Fitting a nanobody to a Bartonella azoreductase

A protein surface that mixes hydrophobic side chains, charges and exposed backbone poses a chemical problem: a binder must cover the nonpolar parts while compensating the polar groups for the water it displaces. The site considered here, on an FMN-dependent NADH-azoreductase from an unclassified Bartonella, is such a surface.

Target sequence: MRLLHIKVSQDLEGSSSRKASAYLVDKLKALHPDISETIIDLAQNPLPHLDSAMITAIFTKPELRNEAQWELLKKSDELVDQLFNHEILVISSPIYNLGLPSVLKAWFDHVTRAGRTFAFKSDGTKTGLVHNLKAFCVFSTGSIFSAGPFVSDDQFTPYVRVALEYIGIKDLTNFRIEGTQDAKTRDTALAHGLKQIDHFFEV

Starting nanobody: QVQLAESGGGLVQPGGSLRLSCSASGGILSFFDMGWYRQAPGKQRELVASIAGGGPSITNYADSVKGRFTISRDNVEKRVYLEMNNLKPEDTAVYYCNADISLDNYWGQGTQVTVSS

The predicted pose of the binder on its target:
Amino acid sequence: MRLLHIKVSQDLEGSSSRKASAYLVDKLKALHPDISETIIDLAQNPLPHLDSAMITAIFTKPELRNEAQWELLKKSDELVDQLFNHEILVISSPIYNLGLPSVLKAWFDHVTRAGRTFAFKSDGTKTGLVHNLKAFCVFSTGSIFSAGPFVSDDQFTPYVRVALEYIGIKDLTNFRIEGTQDAKTRDTALAHGLKQIDHFFEV
Amino acid sequence: QVQLAESGGGLVQPGGSLRLSCSASGGILSFFDMGWYRQAPGKQRELVASIAGGGPSITNYADSVKGRFTISRDNVEKRVYLEMNNLKPEDTAVYYCNADISLDNYWGQGTQVTVSS
Repeated sequence: MRLLHIKVSQDLEGSSSRKASAYLVDKLKALHPDISETIIDLAQNPLPHLDSAMITAIFTKPELRNEAQWELLKKSDELVDQLFNHEILVISSPIYNLGLPSVLKAWFDHVTRAGRTFAFKSDGTKTGLVHNLKAFCVFSTGSIFSAGPFVSDDQFTPYVRVALEYIGIKDLTNFRIEGTQDAKTRDTALAHGLKQIDHFFEV
Repeated sequence: QVQLAESGGGLVQPGGSLRLSCSASGGILSFFDMGWYRQAPGKQRELVASIAGGGPSITNYADSVKGRFTISRDNVEKRVYLEMNNLKPEDTAVYYCNADISLDNYWGQGTQVTVSS
């Protein structure tokens, strides 16, 4: 069983999302000792943003791509191949500015590929092509978005769900570490997130 | 089902021009990547021109036809065209219209283009 672990937080040593996703992976390995983990750390090895040359290469038929265009798409193709070659996806990310950190958005841009991860049928309907992936999203936020007056300000959670569903990943479980910057909750925020993970495996 | 029919082939002298047309029925043409392939006797079929469906209207050409051939589409008439200029004997082939939408792939019957003096 192969697990793909996407790490996003810029805080390599103190990140709540990194700590919680490591805990989740340890739980998964305890249930499935044969798990092989592949780590993509987007904070340490960020992806290039899509530019006009990359967009042109994406929309060029493979038969007509030149060597430079193939080289531009090599990393995107590798990331797509990883989605098809793994059974578990773990995304570990903070919320930055109500939404996705830019490095995580770039990952979604590189894996959302017409004819590879999604397709149109002749009747105009769209279908996602990544069928074999159980996804977990472990995310942290300074504020509390699960309840109260700011629920609608969370643009991370709905985006990740929609973007994963767009490429065919419908089995998504979220684990939330919130209130990490609030004086009343910051000392217990991680522990509450870890309890969510424990509950998922005990029931 | 998508059905494609090519027309406009024929005999032409070197340096001449032809316009191929492909009519499409049975589908939403704007979602398809449309292309023209050709197959010369004894050779493999090759893609010579394409126009992307969906997003930006990006066109692409094989090096052998760049600057001489132009692909276009008319979504109102449900047609795809190949304007072929400055034709050379090596352009002699059967030309096929193709509609590609990842999971579905459709071909016309082909139209003969012969470039000979």

Residues are numbered sequentially along each chain, not by an antibody scheme. The nanobody's CDR2 and framework meet the target's helix and loop residues from Thr56 to Leu64, while CDR1 and CDR3 reach the strand region from Ala119 to Leu129. Each step alters the parent, meaning the best design so far. All structures and effects are computed predictions of the interface, not measurements.

Step 1. Ile28Gln + Gly55Val gives a predicted loss, and the parent stays. In the parent, CDR1 residue Ile28 grazes target residues Ser122 to Gly124, and CDR2 residue Gly55 grazes target Phe59. The variant cannot be placed reliably on the target. Valine may restrict a turn that needs glycine, but neither substitution is tested alone.

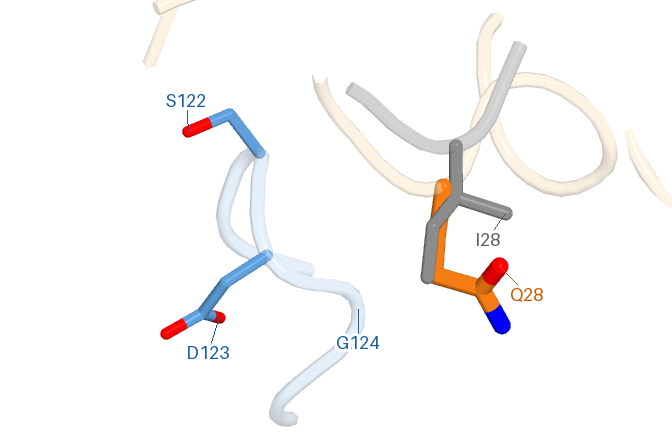
Ile28Gln, with the old side chain in gray, the new one in orange and target Ser122, Asp123 and Gly124 in blue. Throughout, dashed lines are the polar contacts of just the one model drawn; the description keeps to bonds found in a majority of the models.

Step 2. With Ala52Ile + Ile101Trp, the modelled interaction gets weaker, and the pair is dropped. The parent's Ala52 rests against target Phe59, and its Ile101 against target Phe120 and Lys121. Enlarging both may crowd the interface, although there is no dependable model of the complex to confirm this.

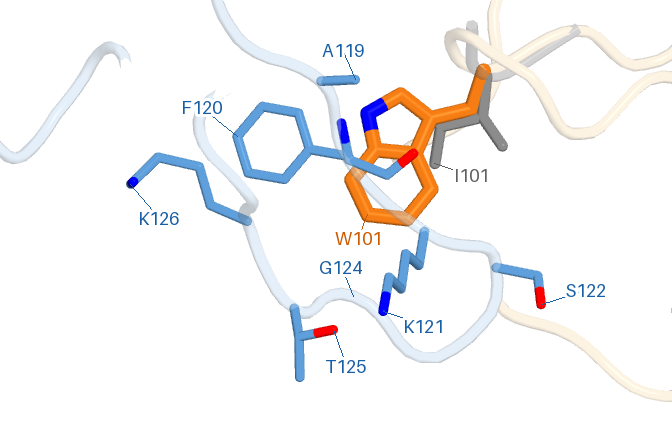
Ile101Trp, laid onto the parent's pose, near target residues including Phe120, Lys121 and Ser122.

Step 3. Ile101Ser brings a large predicted gain and makes a new parent. This CDR3 position trades nonpolar contact with target Phe120 and Lys121 for a hydrogen bond to the Phe120 backbone, and neighboring CDR1 and CDR3 contacts shift. The target strand probably suits a small polar residue that can approach its main chain.

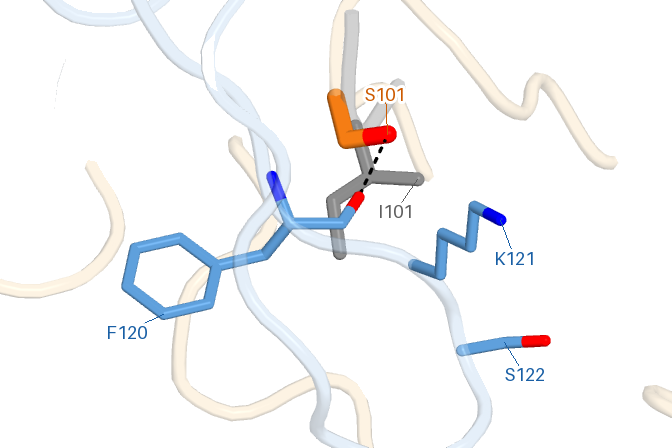
Ile101Ser beside target Phe120, Lys121 and Ser122.

Step 4. Phe31Met + Phe32Tyr is computed to be unfavorable and is not kept. In CDR1, methionine preserves the contact with target Phe120. Tyrosine preserves those with target Lys121 and Ser122 and adds a hydrogen bond to the Ser122 backbone. These contacts do not explain the loss, but an extra hydrogen bond is evidently no guarantee of improvement.

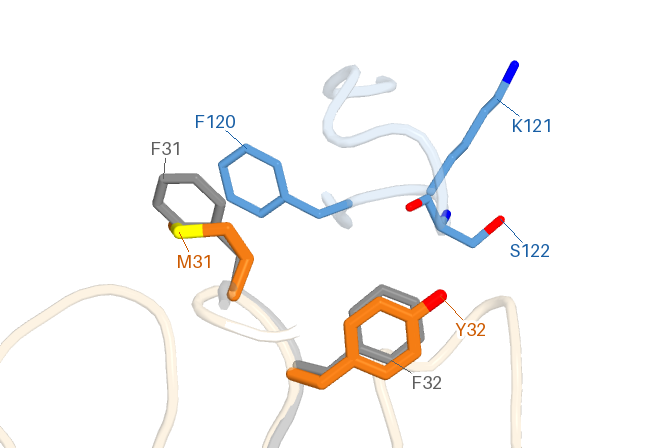
Phe31Met + Phe32Tyr with target Phe120, Lys121 and Ser122.

Step 5. Phe31Val + Ser50Gln strengthens the modelled interaction, and both substitutions carry forward. CDR2 residue Ser50 only brushes target Lys61 and Leu64, whereas glutamine lies against target Thr60 and Lys61 and hydrogen bonds to the backbone of Phe59 and Lys61. Its longer reach plausibly brings the amide to this loop. However, the binder's Val31 keeps the contact with target Phe120 and adds Gly124, so either substitution may contribute.

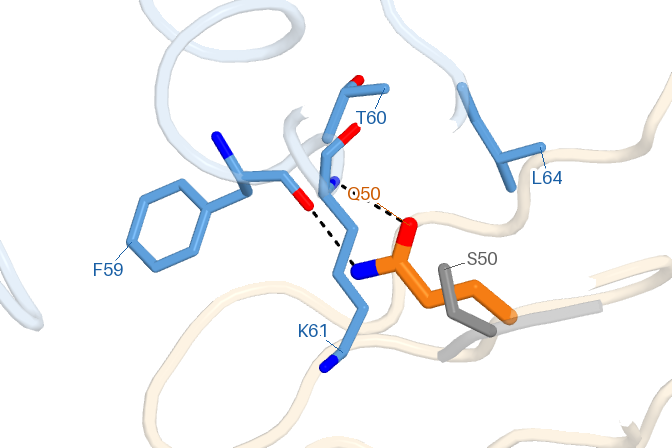
Ser50Gln beside target Phe59, Thr60, Lys61 and Leu64.

Step 6. Gly26Ser + Ser102Gly is computed to be favorable, and the variant becomes the parent. CDR1 position 26 has no persistent target contact before or after. In CDR3, position 102 loosens its contact with target Gly115, while neighboring Ser101 gains packing and a main-chain to main-chain hydrogen bond with target Phe120. The binder's Phe32 also reaches Phe120, though its Ile28 loses contacts along target Ser122 to Gly124. Glycine may let CDR3 settle against the strand, but its effect is not isolated.

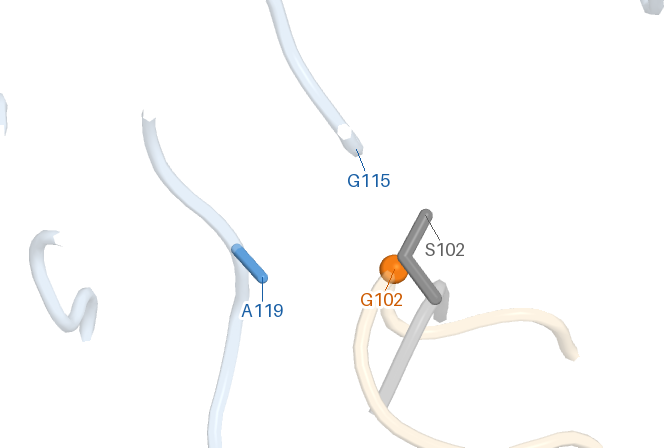
Ser102Gly with target Gly115 and Ala119.

Step 7. Asp100Gln causes a large predicted loss, so aspartate stays. The salt bridge from this CDR3 residue to target Lys61 becomes a hydrogen bond from a neutral amide. Since contact survives, the missing negative charge is the likely cause.

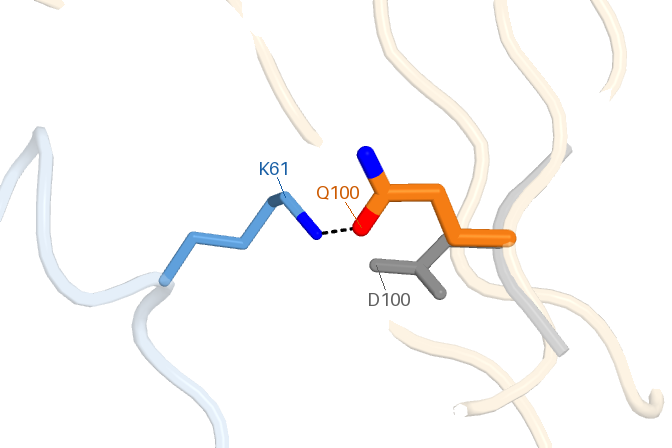
Asp100Gln beside target Lys61.

Step 8. With Gln50Trp + Leu103Tyr, the modelled interaction gets much weaker, and the parent stands. Tryptophan touches target Lys61 but lacks glutamine's two bonds to the backbone. Framework residues Tyr37 and Asn60 also lose their hydrogen bonds to target Glu63 and Thr60, respectively. CDR3 position 103 still meets target Ala119, so the bulky indole disrupting a polar network is the likelier explanation.

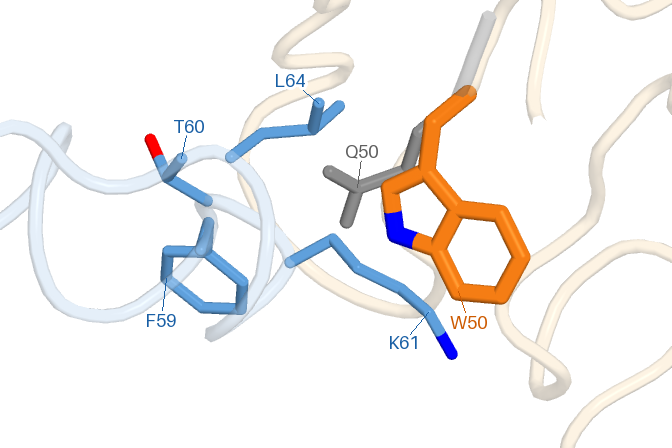
Gln50Trp with target Phe59, Thr60, Lys61 and Leu64.

Step 9. Gly53Pro leaves the prediction essentially unchanged and is not adopted. Either residue at this CDR2 position only skims target Phe59. The binder's Pro56 loses contact with Phe59, while its Tyr37 gains a hydrogen bond to target Lys61 and its Asn60 meets target Leu64. These shifts may offset one another.

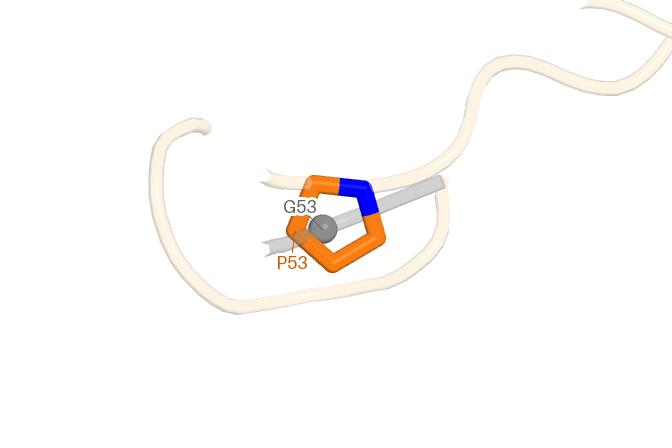
Gly53Pro, with no target residue close enough to be drawn.

Step 10. Pro56Ile + Asn105Gln is computed to be about neutral, and the parent is retained. In CDR2, isoleucine covers target Phe59 as proline does, apparently exchanging one adequate nonpolar surface for another. Either amide at CDR3 position 105 makes only marginal contact with target Lys61.

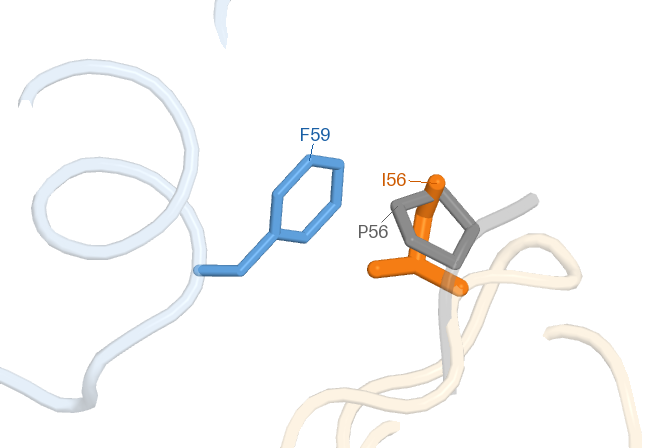
Pro56Ile beside target Phe59.

Step 11. Ile58Leu makes no appreciable predicted difference, so isoleucine remains. Leucine keeps this CDR2 position against target Phe59 and adds contact with target Thr56. The patch seems to accept either branching pattern in a hydrocarbon of this size.

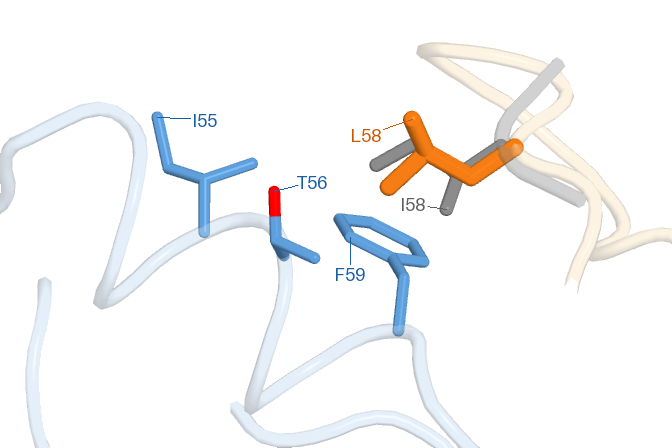
Ile58Leu with target Ile55, Thr56 and Phe59.

Step 12. Ile28Val + Leu103Phe yields a predicted loss and is set aside. Binder position 28 stays at the fringe of the interface, while position 103 moves from target Ala119 to Leu129. The rigid ring may fit beside the strand less well than leucine, though the valine could share responsibility.

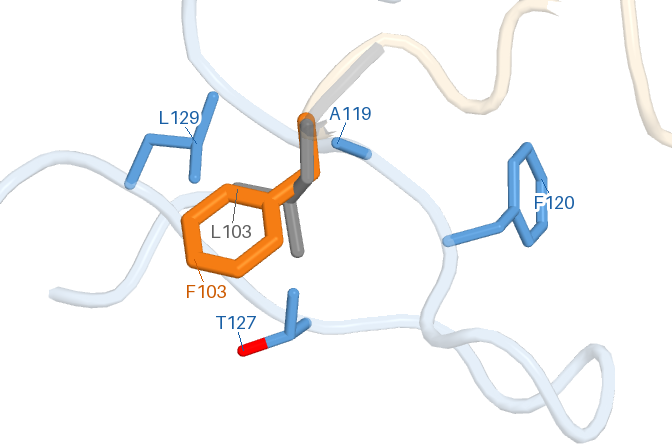
Leu103Phe near target Ala119, Phe120, Thr127 and Leu129.

Step 13. Pro56Gln + Ser101Trp is computed to be strongly unfavorable and is discarded. No trustworthy binding arrangement emerges for the variant. The substitutions replace a nonpolar partner of target Phe59 and the serine that hydrogen bonds to the backbone of target Phe120. As in step 2, tryptophan at binder position 101 may be too large for a close approach, although both steps include a second change.

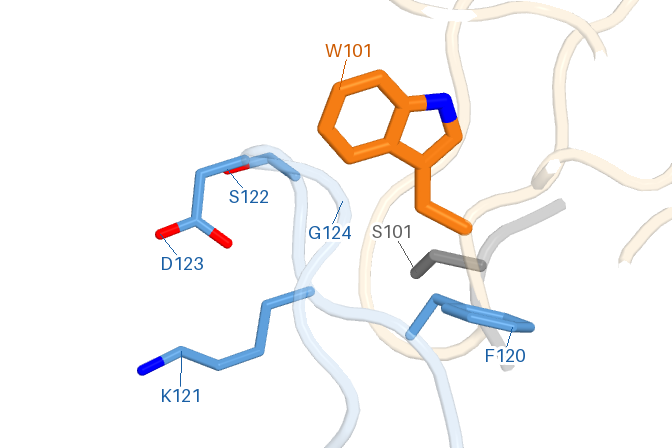
Ser101Trp with target residues Phe120 through Gly124.

Step 14. Ala52Met weakens the modelled interaction, and alanine is kept. Methionine still contacts target Phe59, but the binder's Pro56 no longer does, and a new contact between its Gln50 and target Leu64 does not compensate. The longer side chain probably crowds CDR2 around the ring, a reading that also fits isoleucine in step 2.

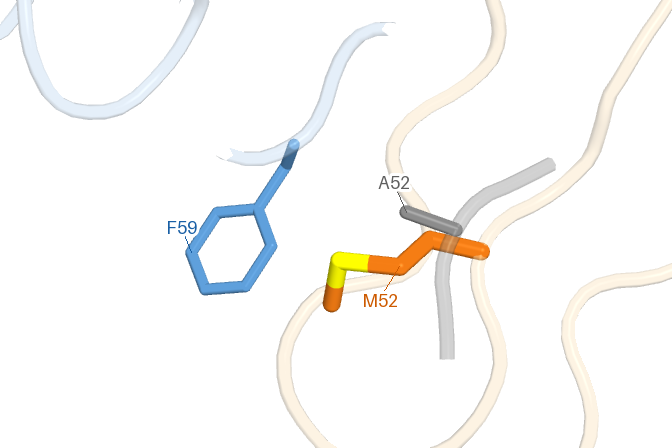
Ala52Met beside target Phe59.

Step 15. Gln50Ile + Leu103Ile produces a large predicted loss, leaving the parent in place. The binder's Ile50 touches target Lys61, but its side chain cannot hydrogen bond, and the bond from framework Tyr37 to target Glu63 disappears too. Binder Ile103 keeps target Ala119 and adds Leu129, and binder Asp33 gains a salt bridge to Lys61. The lost hydrogen bonds appear to outweigh these additions.

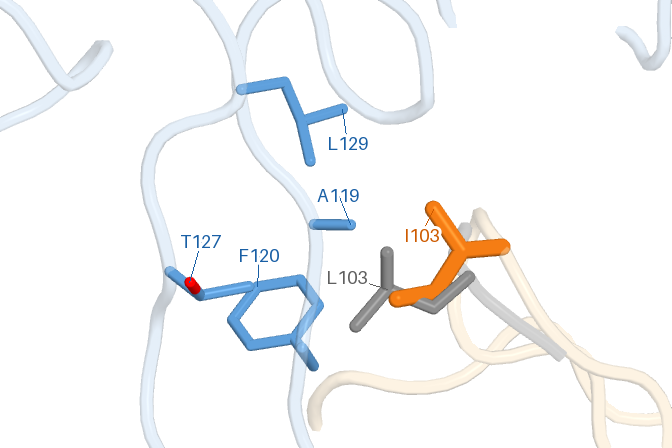
Leu103Ile near target Ala119, Phe120, Thr127 and Leu129.

Step 16. After Ile28Gln + Gln50Leu, the modelled interaction is far weaker, and the parent is unchanged. The variant's placement is too uncertain to assign contacts. The parent's Ile28 is peripheral, whereas its Gln50 bonds to the backbone of target Phe59 and Lys61. Losing that amide is a plausible cause, consistent with steps 8 and 15, although Ile28Gln also accompanies the loss in step 1.

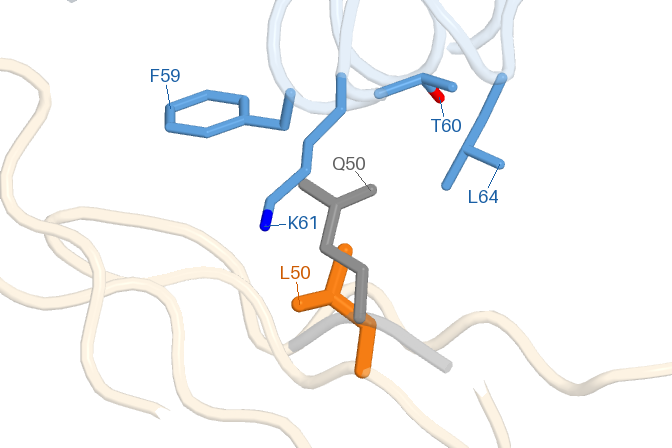
Gln50Leu with target Phe59, Thr60, Lys61 and Leu64.

The best design is the parent formed in step 6, carrying Gly26Ser + Phe31Val + Ser50Gln + Ile101Ser + Ser102Gly. Its interface is modelled with confidence and represents a large predicted gain over the start.

Final sequence: QVQLAESGGGLVQPGGSLRLSCSASSGILSVFDMGWYRQAPGKQRELVAQIAGGGPSITNYADSVKGRFTISRDNVEKRVYLEMNNLKPEDTAVYYCNADSGLDNYWGQGTQVTVSS

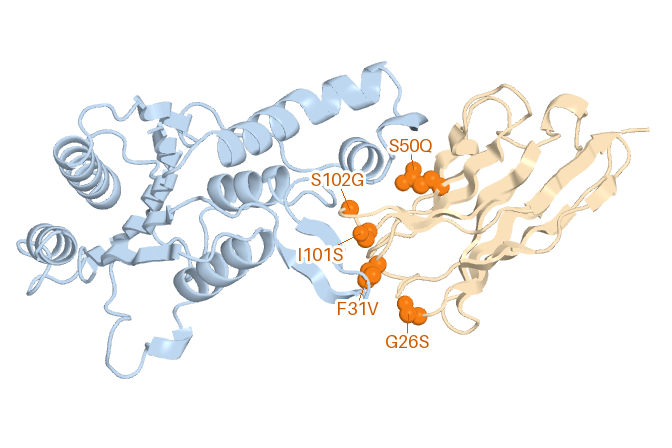
The final complex, with the target in pale blue, the binder in pale orange and side chains that differ from the start as orange spheres.

Against this target, the predictions favor three polar anchors on the binder: a negative Asp100 for target Lys61, a small Ser101 for the backbone of target Phe120, and a Gln50 amide for the backbone of target Phe59 and Lys61. Single substitutions support the first two, while the case for Gln50, like that for a flexible Gly102, rests on paired changes. Framework Tyr37 and Asn60 add hydrogen bonds to target Glu63 and Thr60.

Around these anchors, the favored packing is nonpolar. The binder's Ala52, Pro56 and Ile58 surround target Phe59, with similar hydrocarbons tolerated at 56 and 58. Its Val31 and Phe32 cover target Phe120, and its Leu103 meets target Ala119. The predictions argue against neutralizing binder position 100, adding bulk at 52 or 101, or replacing the amide at 50 with a hydrophobic group, and more tentatively against an aromatic ring at 103.